Biochemist: The target is a response regulator receiver domain-containing protein from Hyphomicrobiales, possibly just one domain of it.

Its sequence is: MKSPILIVEDDTAVRDSLRMVLEIYGYAVEVFASGEALLTYKNLGGSRCVILDVNLPGASGLETLARMHAEKIAIPAIVVSGRANRDARAQAEKLKALAFFDKPIDIDALLTTLHALGT

The starting design, an 89-residue minibinder, is: SGEEEERLRELSERLADVYSVQTQVNKKFTELLDIPEIRKLEKEFEKKAKKLKKMLEKAKTFEQLDKVEAGLGELLDILGQMHDVIMNA

Backbone model:
């Protein structure tokens, strides 16, 4: 079985739409509504990539990514942020995120980024 | 009030995000699949999204904003139906 793409997004409609498009393109997907739920996922370190919304209930997506680094979980991370937020982009770069997207997400750009991982 | 304005902004952003992602996803479905039931659901989604946009433009009370949020739940139901159709095709 393919290692999943993980999606952390608290908005059910956005989360389900992203899951649907990735599944149609052949990706295995697991979804989470919070960073806390993600960090308890038993296959987190074996996953292909995580897509993290910055704005989450509880710990932010950036705080969650920092926690993954502290726990030595080094899977690629794509960070997604609502509104132009220079601090979020700078923090994502410091945490070595693979990519950073503003909302609303450009689906073609997302798919291109994920395809590059699969080569 | 400030609370009403913040909630209006949040609901507007949610609607815009859902609309943008779904519009892009629907375009991809058309490129990959040609399923009449999906086209019907796309039209239903578009009609409800336009109605919600007009409701947001007029909303002034929490009660009116509650109705908009319920409408977003209805959009989610349509997305679920689309997903089911595609995954069973």
């Amino acid at each position: 079985m393919k290692s999943p793409i993980l999606i952390v997004e608290d908005d059910t409609a956005v989360r389900d739409s992203l899951r649907m498009v990735l599944e149609i393109y052949g990706y295995a997907v697991e979804v989470f509504a919070s960073g806390e739920a993600l960090l308890t996922y038993k296959n987190l370190g074996g996953s292909r990539c995580v897509i993290l919304d910055v704005n989450l209930p509880g710990a932010s997506g950036l705080e969650t990514l920092a926690r993954m680094h502290a726990e030595k979980i080094a899977i690629p991370a794509i960070v997604v942020s609502g509104r132009a937020n220079r601090d979020a982009r700078a923090q994502a770069e410091k945490l070595k995120a693979l990519a950073f997207f503003d909302k609303p997400i450009d689906i073609d750009a997302l798919l291109t980024t994920l395809h590059a991982l699969g080569t | 009030s400030g609370e009403e304005e913040e909630r209006l902004r949040e609901l507007s952003e949610r609607l815009a995000d859902v609309y943008s992602v779904q519009t892009q996803v629907n375009k991809k479905f058309t490129e990959l699949l040609d399923i009449p039931e999906i086209r019907k659901l796309e039209k239903e989604f578009e009609k409800k999204a336009k109605k919600l946009k007009k409701m947001l433009e007029k909303a002034k009370t929490f009660e009116q904003l509650d109705k908009v949020e319920a409408g977003l739940g209805e959009l989610l139901d349509i997305l679920g139906q689309m997903h089911d159709v595609i995954m069973n095709a």

Where does it sit?

Structural biologist: Against the target's helical stretch from A13 to Y25, the nearby loop residue D11, and a loop and helix spanning K103 to L111. The binder faces this site with helices 1 and 3. All structures and outcomes here are computed predictions, not assay results.

Biochemist: Does Q24->K/K28->M/M87->L compromise recognition of the target?

Structural biologist: Yes, predicted recognition suffers, so the start remains the current lead. On binder helix 1, Q24 hydrogen-bonds to the backbone of target I105 and I107, while K28 lies against target Y25 and forms a salt bridge with D108. Binder M87, on helix 3, only grazes target E23. The variant has no reliable placement. Losing those polar links could explain that, but no swap can be singled out.

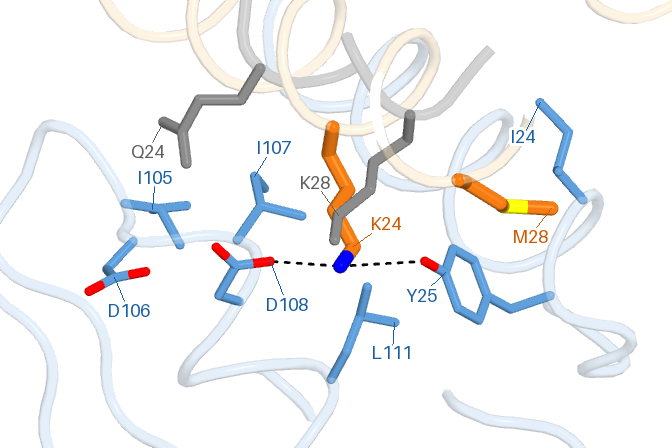
Binder Q24->K/K28->M near target Y25, I105, I107 and D108, with old side chains gray, new ones orange and target residues blue. Each close-up shows one of several predicted models, with close polar atoms joined by dashes; the discussion ignores those that don't recur across predictions.

Biochemist: How would D17->E change the binder's engagement with the target?

Structural biologist: It strengthens predicted engagement and becomes the current lead. The helix 1 aspartate merely rests against target K103. Glutamate, one methylene longer, adds a salt bridge to that lysine and reaches target V14, although it also approaches the like charges of target E9 and D11. Elsewhere, binder I86 replaces F29 against target M20, and binder H83 loses its hydrogen bond to target E23. The extra reach plausibly outweighs the costs.

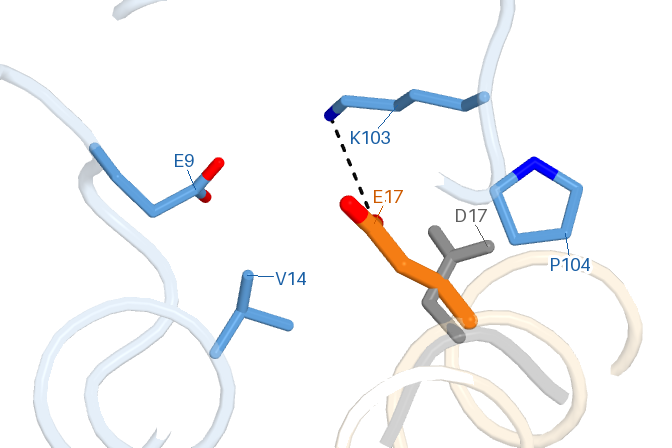
Binder D17->E with target E9, V14, K103 and P104.

Biochemist: Does binding survive K28->Q/M87->S intact?

Structural biologist: No, it is predicted to weaken. Neutral glutamine cannot reproduce binder K28's salt bridge with target D108, and may cover target V21 and Y25 less well. Serine shortens a side chain that hardly meets the target. Without a dependable model of the complex, either could contribute.

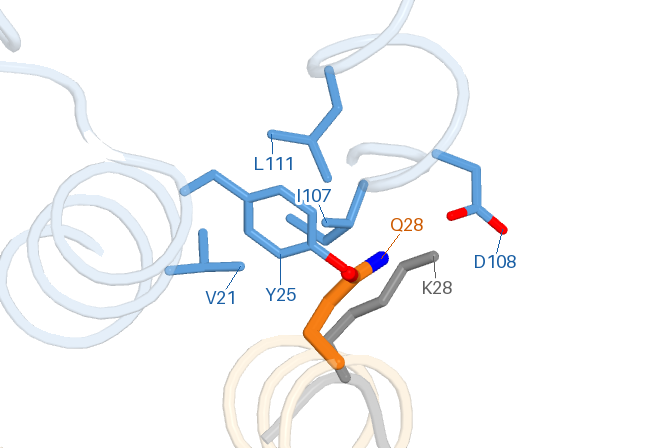
Binder K28->Q overlaid on the earlier pose, near target V21, Y25 and D108.

Biochemist: Imagine a version that differs from the current lead only by M87->N. How would its affinity compare?

Structural biologist: Predicted affinity is comparable, and the swap is not kept. Methionine brushes target E23, whereas asparagine brushes target M20, which binder F29 also touches again. Such a marginal position seems able to take a small polar residue.

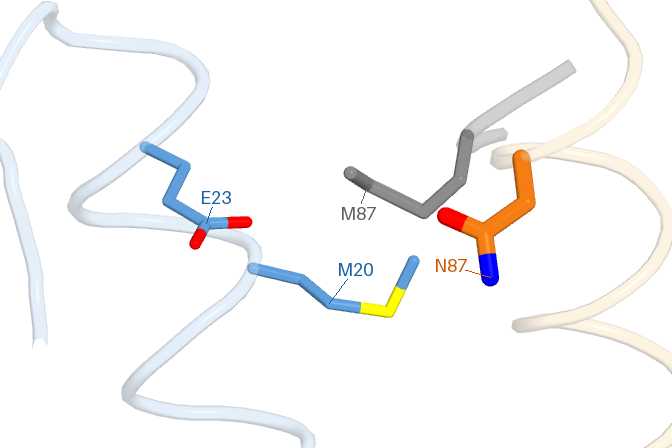
Binder M87->N beside target M20 and E23.

Biochemist: Would E17->R/V25->I/K28->M strengthen the binder's grip?

Structural biologist: No, the modelled grip is far weaker, with no trustworthy pose. Arginine puts a positive charge where glutamate pairs with target K103. Isoleucine enlarges binder V25, a helix 1 residue already nestled against target S17, M20 and V21. Methionine removes the charge facing target D108. Repulsion, crowding and lost pairing are all candidates.

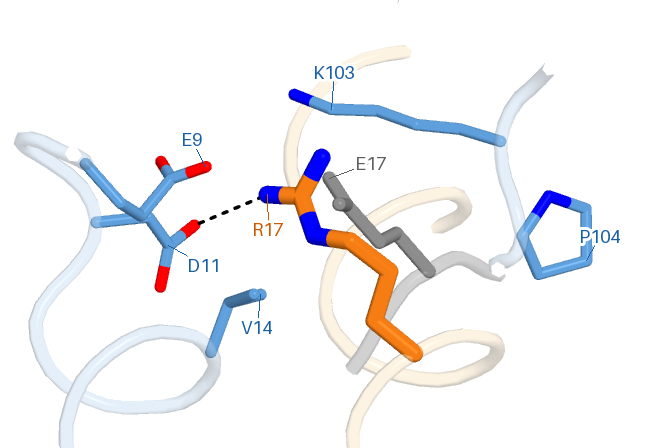
Binder E17->R among target E9, D11, V14 and K103.

Biochemist: Would R14->Y/E17->Y/S20->F be a gain or a loss for binding?

Structural biologist: A predicted loss. These helix 1 residues face the target's loops: binder R14 pairs with target D11, binder E17 with target K103, and binder S20 touches target P104. Aromatic rings remove the charges and add considerable bulk, which may not fit, though where they would settle is unresolved.

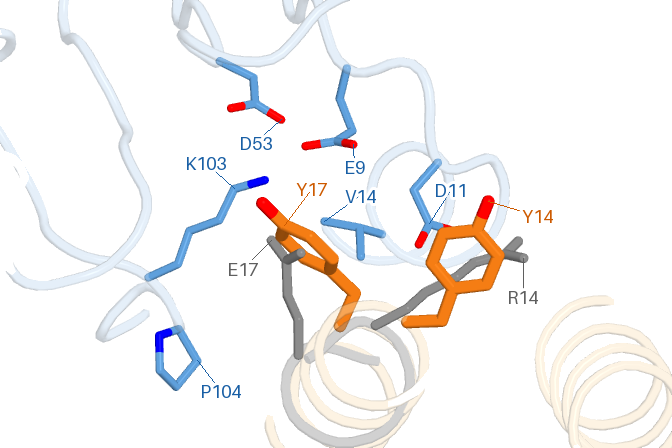
Binder R14->Y/E17->Y overlaid on the earlier pose, near target D11, V14, K103 and P104.

Biochemist: Does E17->K alone compromise recognition?

Structural biologist: Yes, severely, according to the prediction. Reversing the charge turns a partner of target K103 into a likely source of repulsion, and the acidic target E9 and D11 apparently offer no rescue. That is an inference, since no convincing complex emerges.

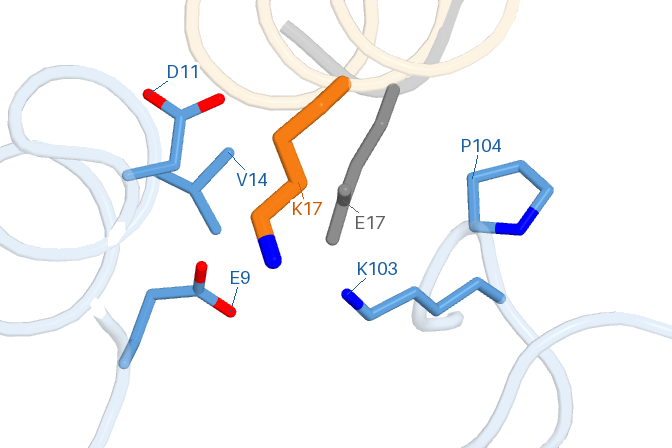
Binder E17->K overlaid on the earlier pose, near target E9, D11 and K103.

Biochemist: How would E17->P change engagement?

Structural biologist: Predicted engagement is about unchanged, and glutamate stays. Proline keeps the contact with target V14, giving up both the salt bridge and the unfavorable acidic neighbors. The binder shifts: its A16 replaces S20 against target P104, and its V21 meets target S17 and V21, while its V18 and Q22 release target A13 and S17. So the salt bridge looks dispensable, even with a replacement that usually strains helices.

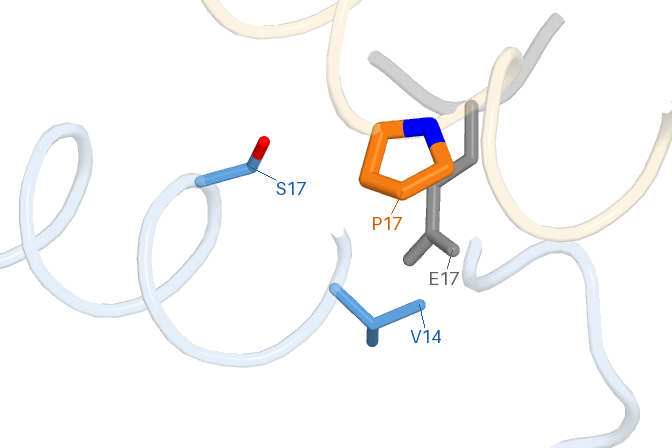
Binder E17->P near target V14 and S17, with the old binder overlaid on the new pose.

Biochemist: Does binding survive E17->Q/V21->T/F29->I intact?

Structural biologist: Yes, predicted binding is roughly intact, though the current lead stands. In a shifted pose, binder Q17 touches target V14 and P104 and hydrogen-bonds to the I105 backbone. Binder T21 hydrogen-bonds to target S17 and presses on target V21, where valine made only glancing contacts. However, binder I29 loses phenylalanine's hold on target I24. The gains and losses may cancel.

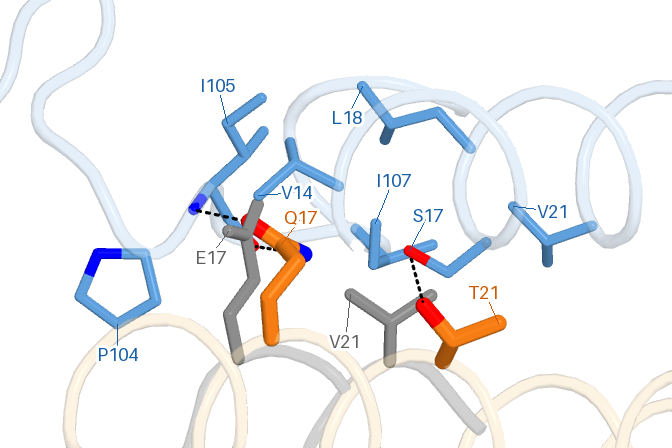
Binder E17->Q/V21->T near target V14, S17, V21 and I105, with the old binder overlaid on the new pose.

Biochemist: Picture the current lead with E17->D/S20->M/Q24->L. How would its affinity compare?

Structural biologist: Expected affinity is much lower, and the binder cannot be placed with confidence. Aspartate restores the less favored short acid, and methionine adds length beside target P104. Leucine has no amide to hydrogen-bond with the backbone of target I105 and I107. Covering backbone groups without satisfying them is generally costly, but that effect is not isolated here.

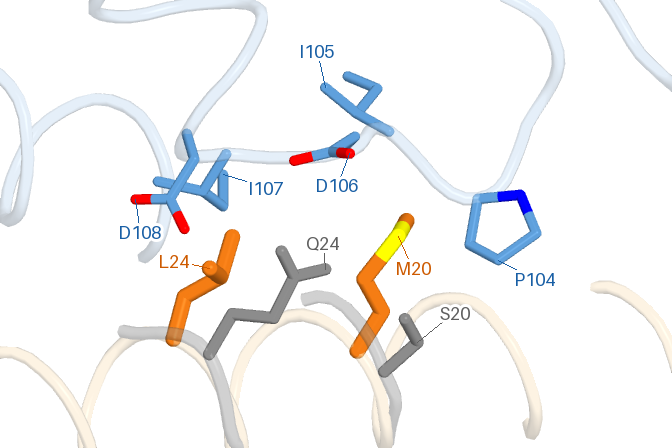
Binder S20->M/Q24->L overlaid on the earlier pose, near target P104, I105 and I107.

Biochemist: Would R14->M/L32->W/I86->E tighten the grip?

Structural biologist: No, the computed grip is much weaker. Binder R14 forfeits its salt bridge with target D11, and a large ring replaces binder L32, which lies on target Y25. On helix 3, a charge replaces binder I86 against the nonpolar target M20 and I24. Burying a carboxylate there could be expensive, although no reliable structure shows it.

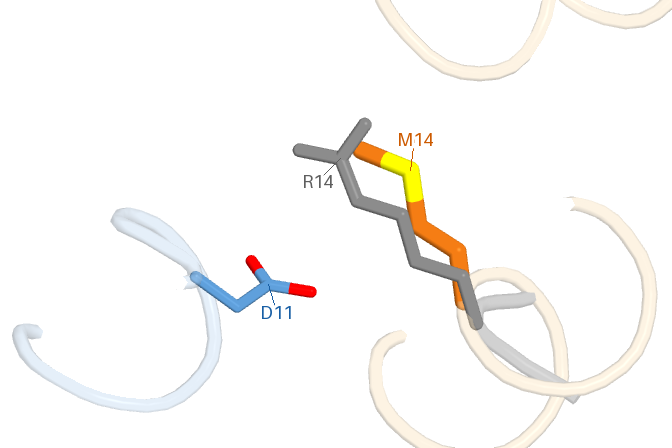
Binder R14->M overlaid on the earlier pose, beside target D11.

Biochemist: Is K28->E/L32->F/L79->K a gain or a loss?

Structural biologist: A large predicted loss, leaving the pose uncertain. Glutamate would face the like charge of target D108, phenylalanine changes the shape offered to target Y25, and lysine puts a charge where helix 3's L79 meets target A13. The charge changes look most suspect, but their effects cannot be separated.

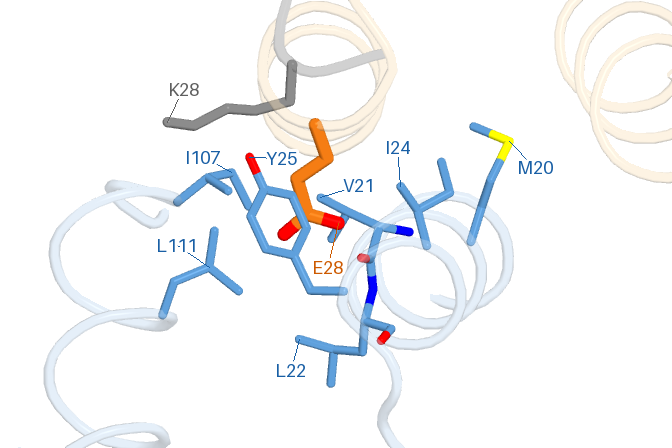
Binder K28->E overlaid on the earlier pose, near target V21, Y25 and I107.

Biochemist: Does H83->M compromise recognition?

Structural biologist: Yes, predicted recognition falls sharply, with no credible docking. Binder H83 lies against target M20 in the current lead, and also hydrogen-bonds to target E23 in the starting design. A flexible methionine may be a poor substitute for a flat, polar ring, though the contacts alone do not explain so large a drop.

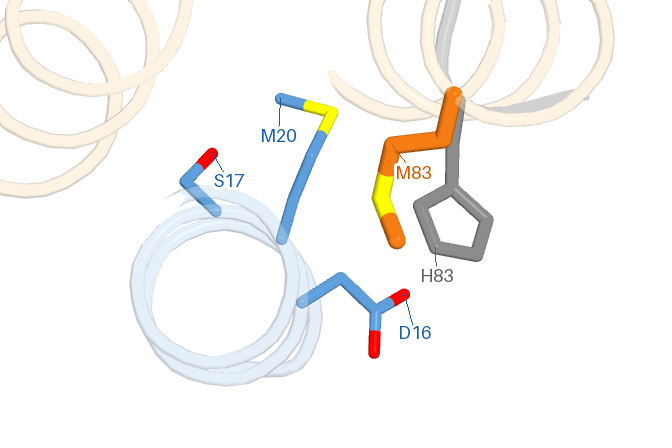
Binder H83->M overlaid on the earlier pose, near target D16, S17 and M20.

Biochemist: How would L32->W by itself change engagement?

Structural biologist: It leaves predicted engagement about level and is not adopted. Leucine's contact with target Y25 goes, and tryptophan finds no lasting partner. As the pose shifts, binder E17 trades its salt bridge for a hydrogen bond to the target I105 backbone, binder H83 bonds to target E23 again, and binder Q22 releases target S17. This suggests tryptophan alone does not account for the loss with R14->M/L32->W/I86->E.

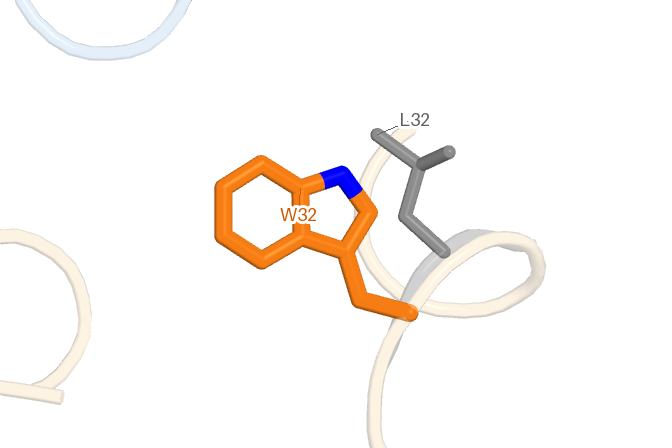
Binder L32->W, with the old binder overlaid on the new pose and no target residue near enough to draw.

Biochemist: Does binding survive D84->S intact?

Structural biologist: Yes, it is predicted to hold about steady, and the current lead is retained. Neither side chain at this helix 3 position makes sustained contact with the target, which probably explains the indifference.

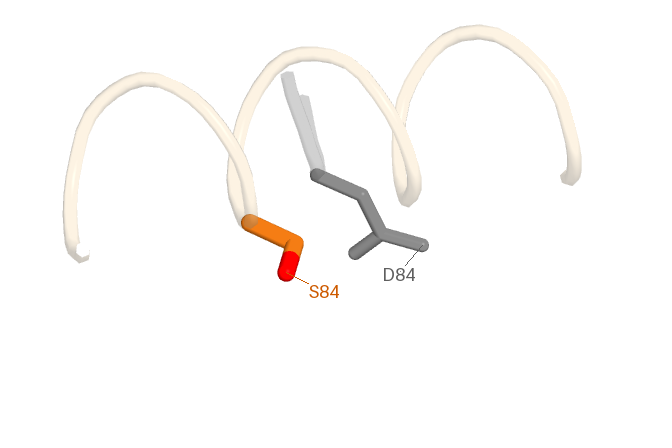
Binder D84->S, with no target residue close enough to show.

Biochemist: Suppose the only difference is K28->N/L32->K. How would affinity compare?

Structural biologist: Predicted affinity is much higher, making this the current lead. Binder N28 gives up the salt bridge with target D108 but both touches and hydrogen-bonds to target Y25. Binder K32 leaves that tyrosine and has no steady partner. The binder also moves, bringing its A16 onto target P104 and its V21 onto target S17, while its E17 exchanges the salt bridge for a bond to the target I105 backbone. The benefit may come from this reseating, and neither swap can claim it alone.

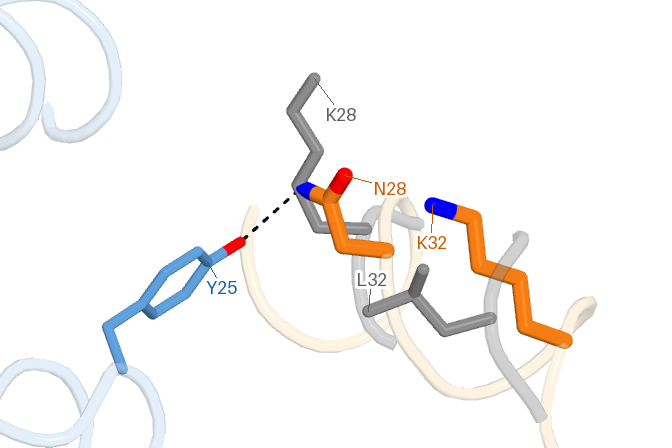
Binder K28->N/L32->K near target Y25, with the old binder overlaid on the new pose.

Biochemist: Would S20->V/Q22->M/N28->K strengthen the grip?

Structural biologist: Yes, the predicted grip is far stronger, and this variant becomes the current lead. At binder position 20, serine's hydrogen bond to the target I105 backbone gives way to valine resting on target P104. Binder Q22 has no stable contact, whereas M22 reaches target A13. Restored binder K28 lies across target V21 and Y25 and pairs with D108.

The pose shifts again: binder Q24 regains its bonds to the target I105 and I107 backbone, and binder V18 replaces E17 against target V14. Better nonpolar fit plus recovered polar links is a plausible explanation, with the credit shared.

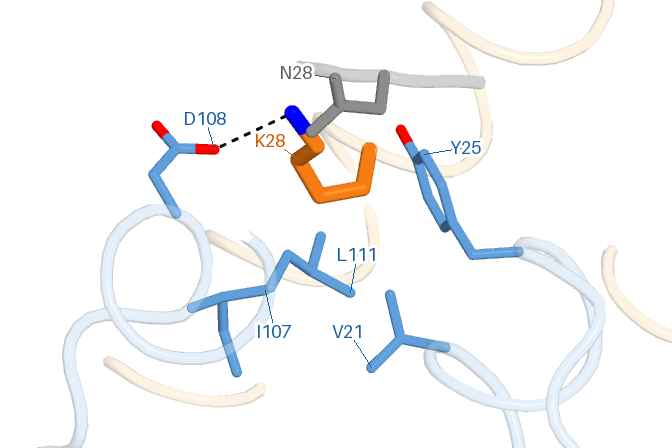
Binder N28->K near target V21, Y25 and D108, with the old binder overlaid on the new pose.

Biochemist: Which design is best overall?

Structural biologist: That one, which carries D17->E/S20->V/Q22->M/L32->K relative to the start. It is predicted to bind far better, with a confidently modelled interface.

Its sequence is: SGEEEERLRELSERLAEVYVVMTQVNKKFTEKLDIPEIRKLEKEFEKKAKKLKKMLEKAKTFEQLDKVEAGLGELLDILGQMHDVIMNA

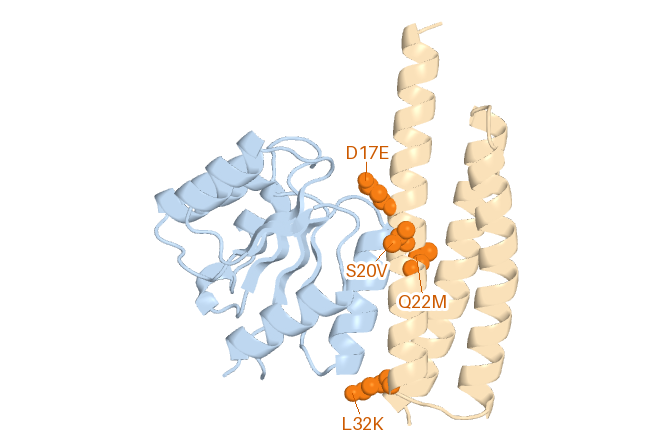
The whole final complex, with the target pale blue, the binder pale orange and side chains that differ from the start as orange spheres.

Biochemist: So what does this target want from a binder?

Structural biologist: The predictions favor nonpolar cover for the target helix from A13 to I24, supplied by binder V18, M22, V25, F29, L76 and I86, with a compact valine at binder position 20 against target P104.

Around that, they favor matched polar groups: binder R14 for target D11, the binder Q24 amide for the target I105 and I107 backbone, and the binder H83 ring for target M20 and E23. Binder K28 suits target Y25 and D108, although asparagine also serves alongside binder K32, which in the final model bonds to the target I24 backbone. Binder position 17 prefers glutamate to aspartate but tolerates some neutral residues, and positions 84 and 87 accept small polar ones.

The clearest things to avoid in the binder are lysine at 17 and methionine at 83. On weaker evidence from combined swaps, the predictions also disfavor replacing binder Q24, an acid at 28, charges at 79 or 86, and clustered aromatics facing the target's loops.